# Reshaping a minibinder against a nuclear transport factor 2 family protein

The starting design was a 63-residue minibinder against a nuclear transport factor 2 family protein from the Terrabacteria group.

Target: MTTEQAMKAALQHYIDGFNAGDAEAILSLFAEHATLEDPVGGPVREGRQAISEFCQRATASGAKLTLVAPITGSHSNAAAMAFIADTVRNGKRVNIQAIDVMTFDDSGKIASMRAYWGPEDLKIL

Starting binder: MKKFTEEEKEKLEEALKPYFSPAMARRLIARADEAGGDAESILKDLDKFASPFGAAVIVITNN

Backbone model:
């Protein structure tokens, strides 16, 4: 069983790796057979290769993630974070407010990630 | 304001398959259509390296 502290650190490392453009750092947080669903309701990516492709594409986007609240733990093997992802494209500022919920395996790797954001959370500023 | 042709909508839906359900893709396409989006420009940029958030941004900002 991973600790609440380790789970929160992993989510913080995800934010830091994303903002550093470091796809390998993010990929290393995931278990070999992890699943990734972003957005919830879209395609589910499974395993190291699919998640590596996601990490490469996400970190290349130039978006910056900012926590809007402290990372939240649970009484189990899960933790969640609420954040805004910001970017500028074609002279327009765009963001989403999203919540990522991660579960963890016994080694402290992310076993699943589900990212919540819908059409109304996607805003041109 | 120019509207997307049916051929353009079909190409946009296909290009968005890696990122979104069909229902979500159609909603994004409709939003772009209403805003006077440029289907050729969107398709060119989606052919490049994109994430789900990046893909959504391309769809709603390219006009």
């Amino acid at each position: 069983m991973t600790t609440e502290q380790a789970m929160k650190a992993a989510l913080q490392h995800y934010i830091d790796g994303f903002n550093a453009g470091d796809a390998e750092a993010i990929l290393s947080l995931f278990a070999e057979h992890a699943t990734l669903e972003d957005p919830v309701g879209g395609p589910v990516r499974e395993g190291r290769q699919a998640i590596s492709e996601f990490c490469q594409r996400a970190t290349a986007s130039g978006a910056k993630l900012t926590l809007v609240a402290p990372i939240t733990g649970s009484h189990s093997n899960a933790a969640a974070m609420a954040f805004i992802a910001d970017t500028v494209r074609n002279g327009k500022r765009v963001n989403i407010q999203a919540i990522d919920v991660m579960t963890f395996d016994d080694s402290g790797k992310i076993a699943s990630m589900r990212a919540y954001w819908g059409p109304e959370d996607l805003k041109i500023l | 304001m120019k509207k997307f042709t049916e051929e353009e909508k079909e190409k946009l839906e296909e290009a968005l398959k890696p990122y979104f359900s069909p229902a979500m893709a159609r909603r994004l396409i409709a939003r772009a259509d209403e805003a006077g989006g440029d289907a050729e420009s969107i398709l060119k940029d989606l052919d490049k390296f994109a994430s789900p958030f990046g893909a959504a941004v391309i769809v709603i900002t390219n006009n």

The binder's fourth helix lay across the target's strands, while its Phe20 met target loop residues Pro39 and Trp117. Binder Arg31 and Asp45 added polar contacts. All structures and binding changes here were predicted by a model, not measured.

## Tyr19→Ala/Asp45→Glu/Ala56→Tyr

Binder Tyr19 grazed the target, Asp45 paired with target Arg89, and Ala56 touched target Trp117 and Leu122. For this variant, predicted affinity declined sharply. No reliable pose emerged, perhaps because tyrosine overfilled alanine's space.

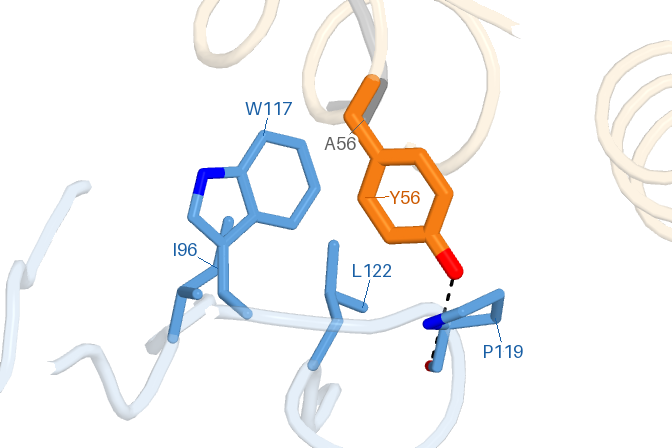
Ala56→Tyr near target Trp117 and Leu122, with the old side chain gray, the new orange and target residues blue. Each close-up shows one of several predicted models, with close polar atoms joined by dashes; the discussion ignores those that don't recur across predictions.

## Phe49→Ala/Ile58→Val/Thr61→Ser

Binder Phe49, Ile58 and Thr61 met target Arg57, Arg89 and Lys92, respectively. Against the starting design, these substitutions greatly lowered predicted affinity. Val58 kept its contact and Ser61 switched to target Arg89, but Ala49 and Ser51 let go of target Arg57, a likely cost.

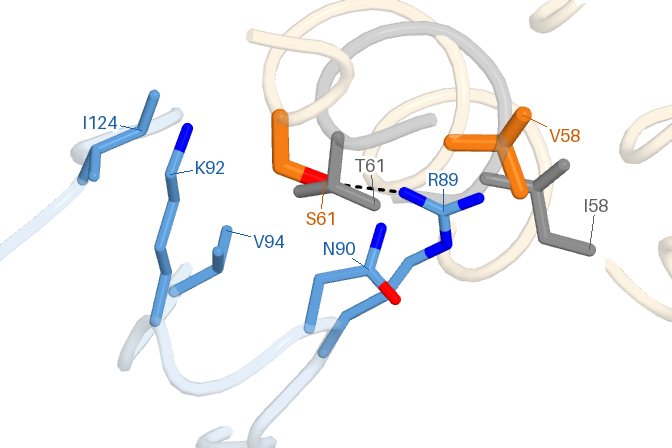
Thr61→Ser/Ile58→Val near target Arg89 and Lys92.

## Phe53→Ala/Ala56→Ser/Asn63→Arg

Binder Phe53 nestled among target residues including Val94, Ile96 and Leu122; Ala56 touched target Trp117, and Asn63 brushed target Lys92. Predicted affinity came back far lower. Without a dependable pose, the cause remained unclear.

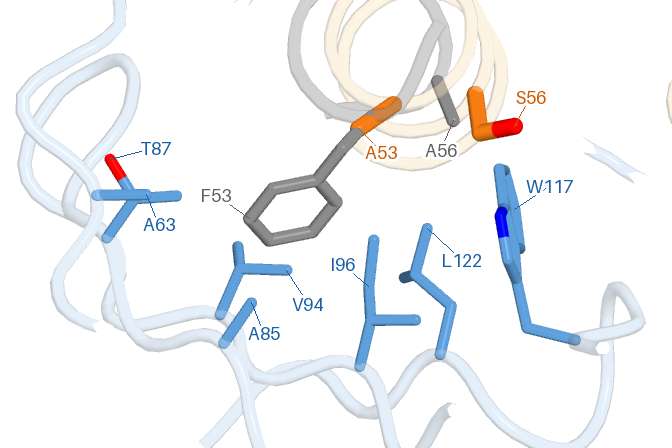
Phe53→Ala/Ala56→Ser near target Ile96, Trp117 and Leu122.

## Phe49→Arg/Ala50→His

Binder loop residue Phe49 rested against target Arg57, which Ala50 only grazed. This pair seemed favorable to predicted binding, and the design became the current lead. Arg49 kept that contact and added a salt bridge to target Glu53, a plausible benefit, though the lightly touching His50 may have contributed.

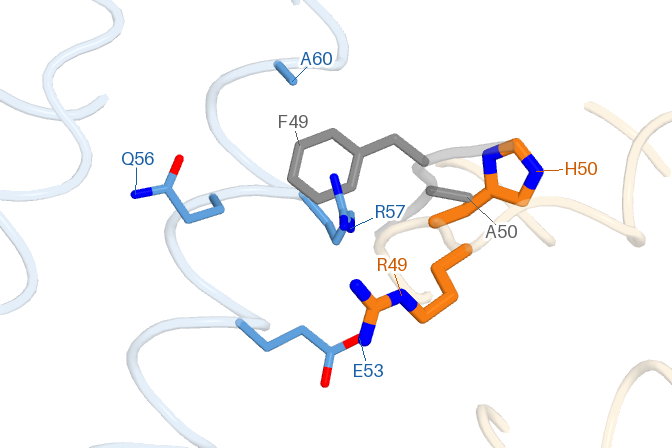
Phe49→Arg/Ala50→His near target Glu53 and Arg57.

## Phe20→Leu/Arg31→Met/Ser51→Asn

Binder Phe20 touched target Pro39 and Trp117, Arg31 hydrogen-bonded to the target backbone at Pro119 and Leu122, and Ser51 met target Arg57. The modelled interface afterward was plausibly far less stable. No pose was convincing; methionine's inability to replace arginine's hydrogen bonds may have mattered.

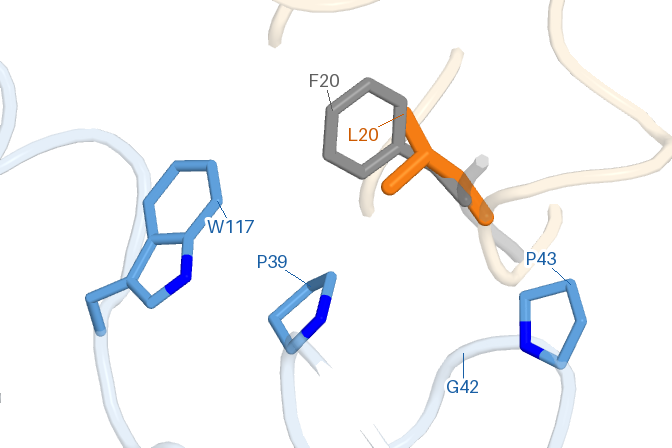
Phe20→Leu, overlaid on the earlier design's pose, near target Pro39 and Trp117.

## Ile58→Tyr/Ile60→Tyr/Thr61→Ser

On the binder's fourth helix, Ile58 met target Arg89, Ile60 met target Leu122 and Ile124, and Thr61 met target Lys92. Predicted affinity for this variant fell steeply. Placement became uncertain, possibly because the tyrosines crowded the target's strands.

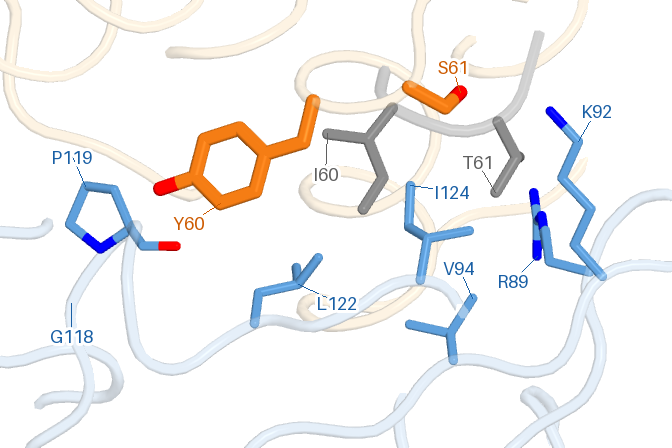
Ile60→Tyr/Thr61→Ser near target Lys92, Leu122 and Ile124.

## Arg31→Glu/Phe53→Val/Thr61→Asp

Binder Arg31 held the target's backbone, Phe53 its hydrophobic strand surface, and Thr61 its Lys92. Relative to the current lead, the substitutions greatly reduced expected affinity. No trustworthy pose remained, perhaps reflecting lost hydrogen-bond donors and altered packing together.

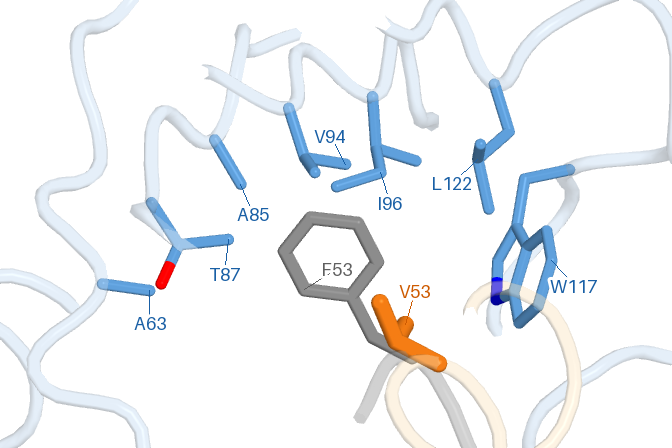
Phe53→Val near target Val94, Ile96 and Leu122.

## Lys3→Thr/Ile58→Asn/Thr61→Val

Binder Lys3 had no lasting contact, while Ile58 and Thr61 met target Arg89 and Lys92. The affinity prediction went down. Asn58 hydrogen-bonded to target Arg89 and Val61 packed more widely, but hydrogen bonds from binder positions 61 and 62 to target Lys92 and Asn90 vanished, possibly outweighing those gains.

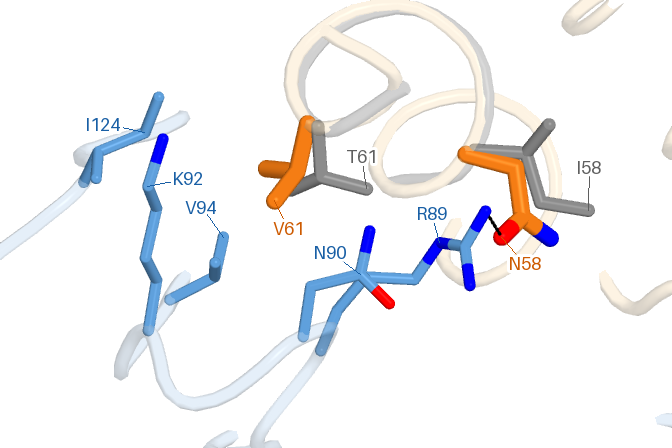
Thr61→Val/Ile58→Asn near target Arg89, Asn90 and Lys92.

## Arg31→Lys/Ala56→Leu

Binder Arg31 bonded to the target backbone, and Ala56 touched target Trp117. In the current lead, this pair appeared highly unfavorable to predicted binding. Lys31 traded the backbone bonds for a salt bridge with target Glu120, and Leu56 also reached target Pro119 and Leu122. Shifted contacts elsewhere suggested that the binder had been nudged out of place.

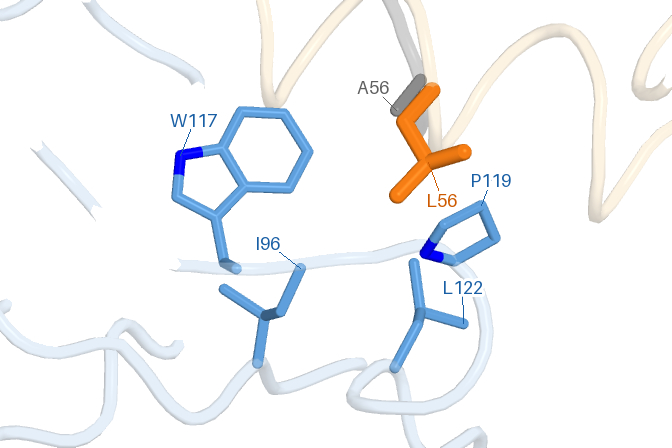
Ala56→Leu near target Trp117, Pro119 and Leu122.

## Tyr19→Phe/Leu28→Val/Asn63→Glu

Binder Tyr19 skimmed the target's Pro39 loop, Leu28 grazed its Leu122, and Asn63 hydrogen-bonded to its Lys92. The resulting modelled interface was plausibly much less stable. Phe19 stayed peripheral, Val28 met target Pro119, and Glu63 paired with target Lys92. However, binder Arg49 lost target Glu53 and Arg57, which may explain the drop.

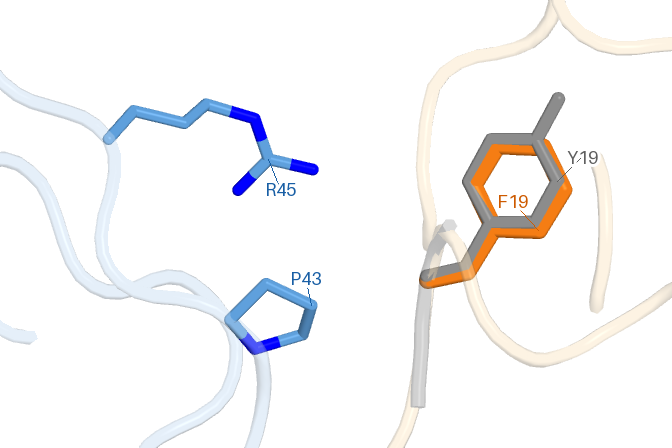
Tyr19→Phe near target Pro43 and Arg45.

## Met24→Phe/Arg49→Phe/Phe53→Ala

Met24, on the binder's second helix, touched target Pro39 and Gly41; Arg49 paired with target Glu53, and Phe53 covered the target's strands. For this variant, predicted affinity improved, making it the current lead.

Phe24 spanned target Pro39, Trp117, Gly118 and Pro119, Phe49 retained target Arg57, and Ala53 met target Trp117. Aromatic rings pack well against proline and tryptophan, and a smaller residue 53 may have let the binder settle there. Phe53→Ala had also appeared in a losing design, so its effect probably depended on the accompanying substitutions.

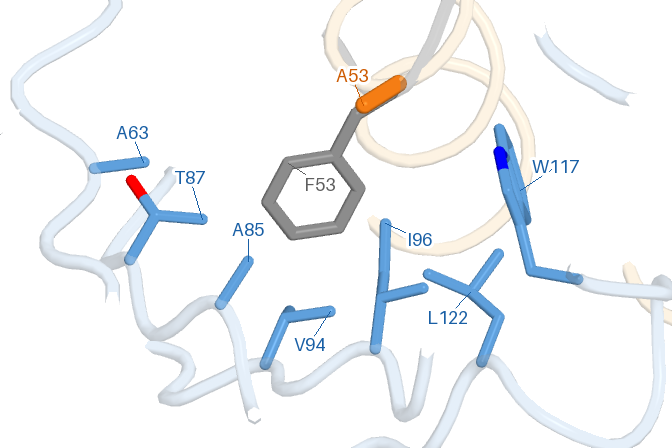
Phe53→Ala near target Ile96, Trp117 and Leu122.

## Tyr19→Trp/Phe20→Leu

Binder Tyr19 brushed the target's Pro39 loop, while Phe20 pressed against target Pro39 and Trp117. Compared with the current lead, this pair sharply lowered predicted affinity. As in the earlier Leu20 design, the pose was unresolved, suggesting that the ring at position 20 mattered.

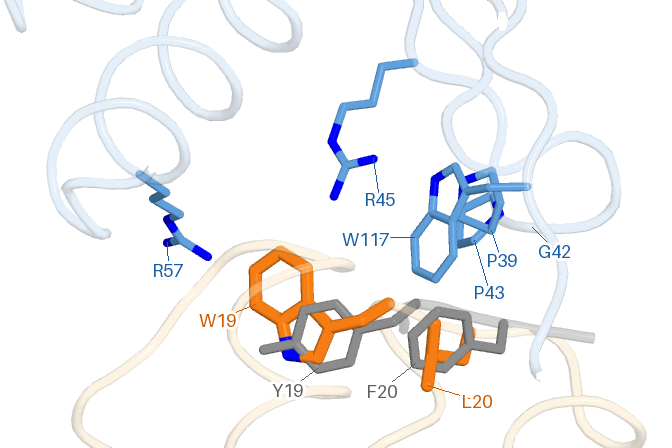
Tyr19→Trp/Phe20→Leu near target Pro39, Pro43 and Trp117.

## Arg27→Tyr/Ala56→Trp/Asn62→Tyr

Binder Arg27 paired with target Glu120, Ala56 touched target Trp117, and Asn62 hydrogen-bonded to target Arg89 and Asn90. Computed affinity registered a large drop. The binder found no clear placement; crowding at 56 and lost polar contacts were both plausible causes.

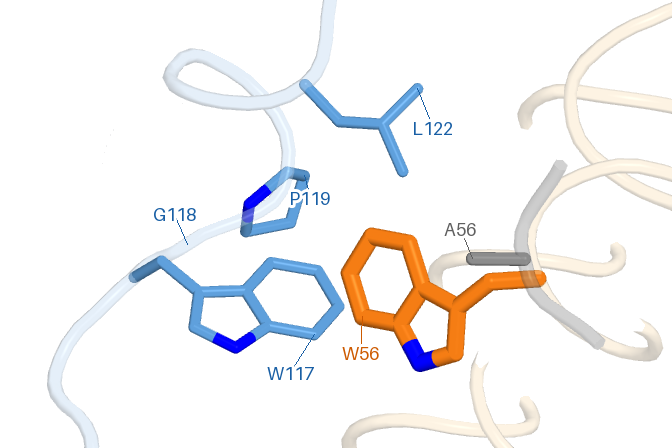
Ala56→Trp near target Trp117, Pro119 and Leu122.

## Phe24→Met/Ile58→Val

Binder Phe24 bridged target Pro39 and Trp117 through Pro119, while Ile58 met target Arg89. These substitutions seemed unfavorable to predicted binding. Val58 kept its contact, but Met24 retained only target Pro39, and binder Arg27 lost its salt bridge, consistent with the ring supporting this patch.

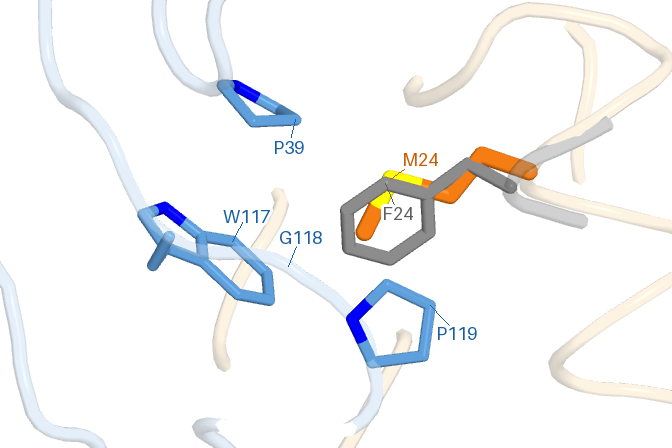
Phe24→Met near target Pro39, Trp117 and Pro119.

## Phe49→Gln/Thr61→Lys/Asn63→Tyr

Binder Phe49 leaned on target Arg57, while Thr61 and Asn63 hydrogen-bonded to target Lys92. Afterward, the predicted interface was plausibly far less stable. No reliable pose formed, perhaps partly because Lys61 brought positive charge near target Arg89 and Lys92.

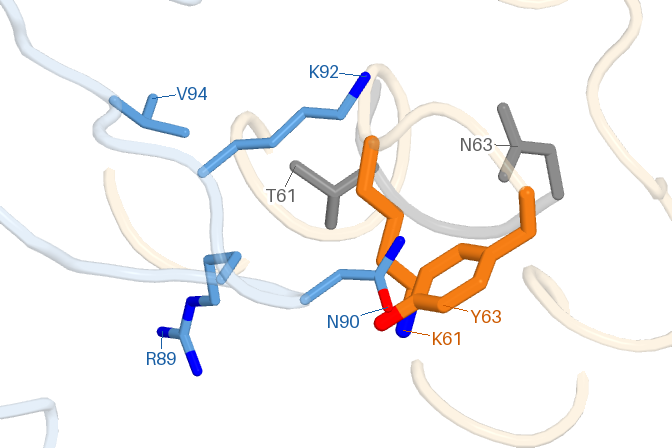
Thr61→Lys/Asn63→Tyr near target Arg89 and Lys92.

## Phe24→Glu/Phe49→Ile

Binder Phe24 covered the target's Trp117 patch, and Phe49 met its Arg57. This variant's predicted affinity declined steeply. Ile49 preserved its contact, but Glu24 merely grazed target Pro119, and binder Arg27 lost its salt bridge. A carboxylate probably suited this nonpolar patch poorly.

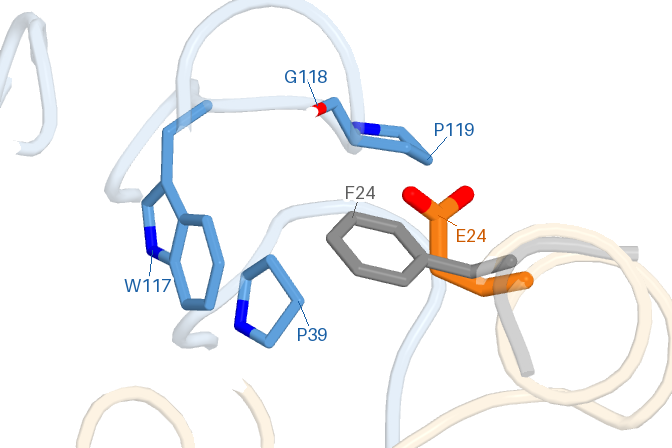
Phe24→Glu near target Pro39, Trp117 and Pro119.

## Phe24→Met/Arg31→Met/Ile60→Gly

Binder Phe24, Arg31 and Ile60 all engaged the target stretch from Trp117 to Ile124. With the current lead as baseline, replacing them greatly lowered expected affinity. The pose became uncertain, likely because packing and hydrogen bonds were stripped away together.

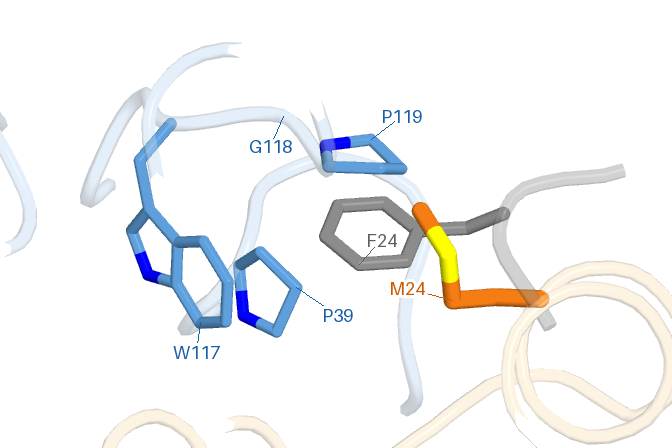
Phe24→Met near target Pro39, Trp117 and Gly118.

## Leu28→Val/Ala53→Leu

Binder Leu28 touched target Pro119, and Ala53 touched target Trp117. The affinity prediction was sharply down. Leu53 added target Ile96, but Val28 disengaged and binder Asn62 lost its bond to target Asn90. Shorter reach at 28 or extra bulk at 53 could have been responsible.

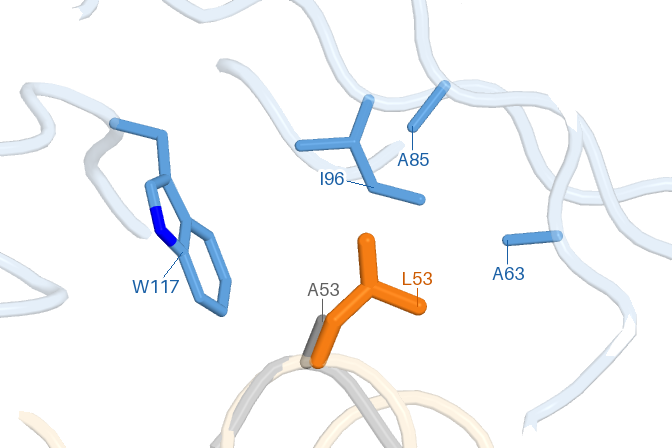
Ala53→Leu near target Ile96 and Trp117.

## The resulting binder

The best design overall came from Met24→Phe/Arg49→Phe/Phe53→Ala and was predicted to bind far better than the start. With position 49 restored, its net substitutions were Met24→Phe/Ala50→His/Phe53→Ala.

Final binder: MKKFTEEEKEKLEEALKPYFSPAFARRLIARADEAGGDAESILKDLDKFHSPAGAAVIVITNN

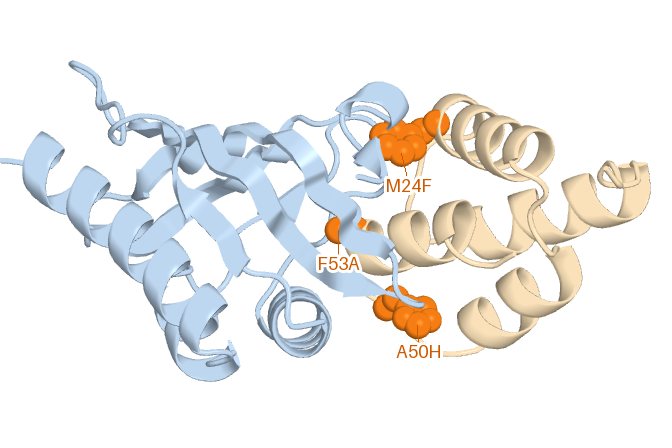
The final complex, with the target pale blue, the binder pale orange and side chains differing from the start as orange spheres.

## What this target wants

The predictions favored aromatic rings at binder positions 20 and 24 against target Pro39 and Trp117, with small alanines at 53 and 56 alongside. On the second helix, they favored Arg27 for target Glu120, Leu28 for target Pro119, and Arg31 for the target backbone. Nonpolar binder residues Val57, Ile58 and Ile60 covered the strands, while polar Asp45, Thr61, Asn62 and Asn63 engaged target Arg89, Asn90 and Lys92. Either phenylalanine or arginine at binder position 49 served against target Arg57.

Because substitutions always came in groups, these preferences remain inferences. The predictions argued against bulk at binder position 56, negative charge at 24, and replacing Phe20, Arg31 or Thr61, even when the replacement made a new contact.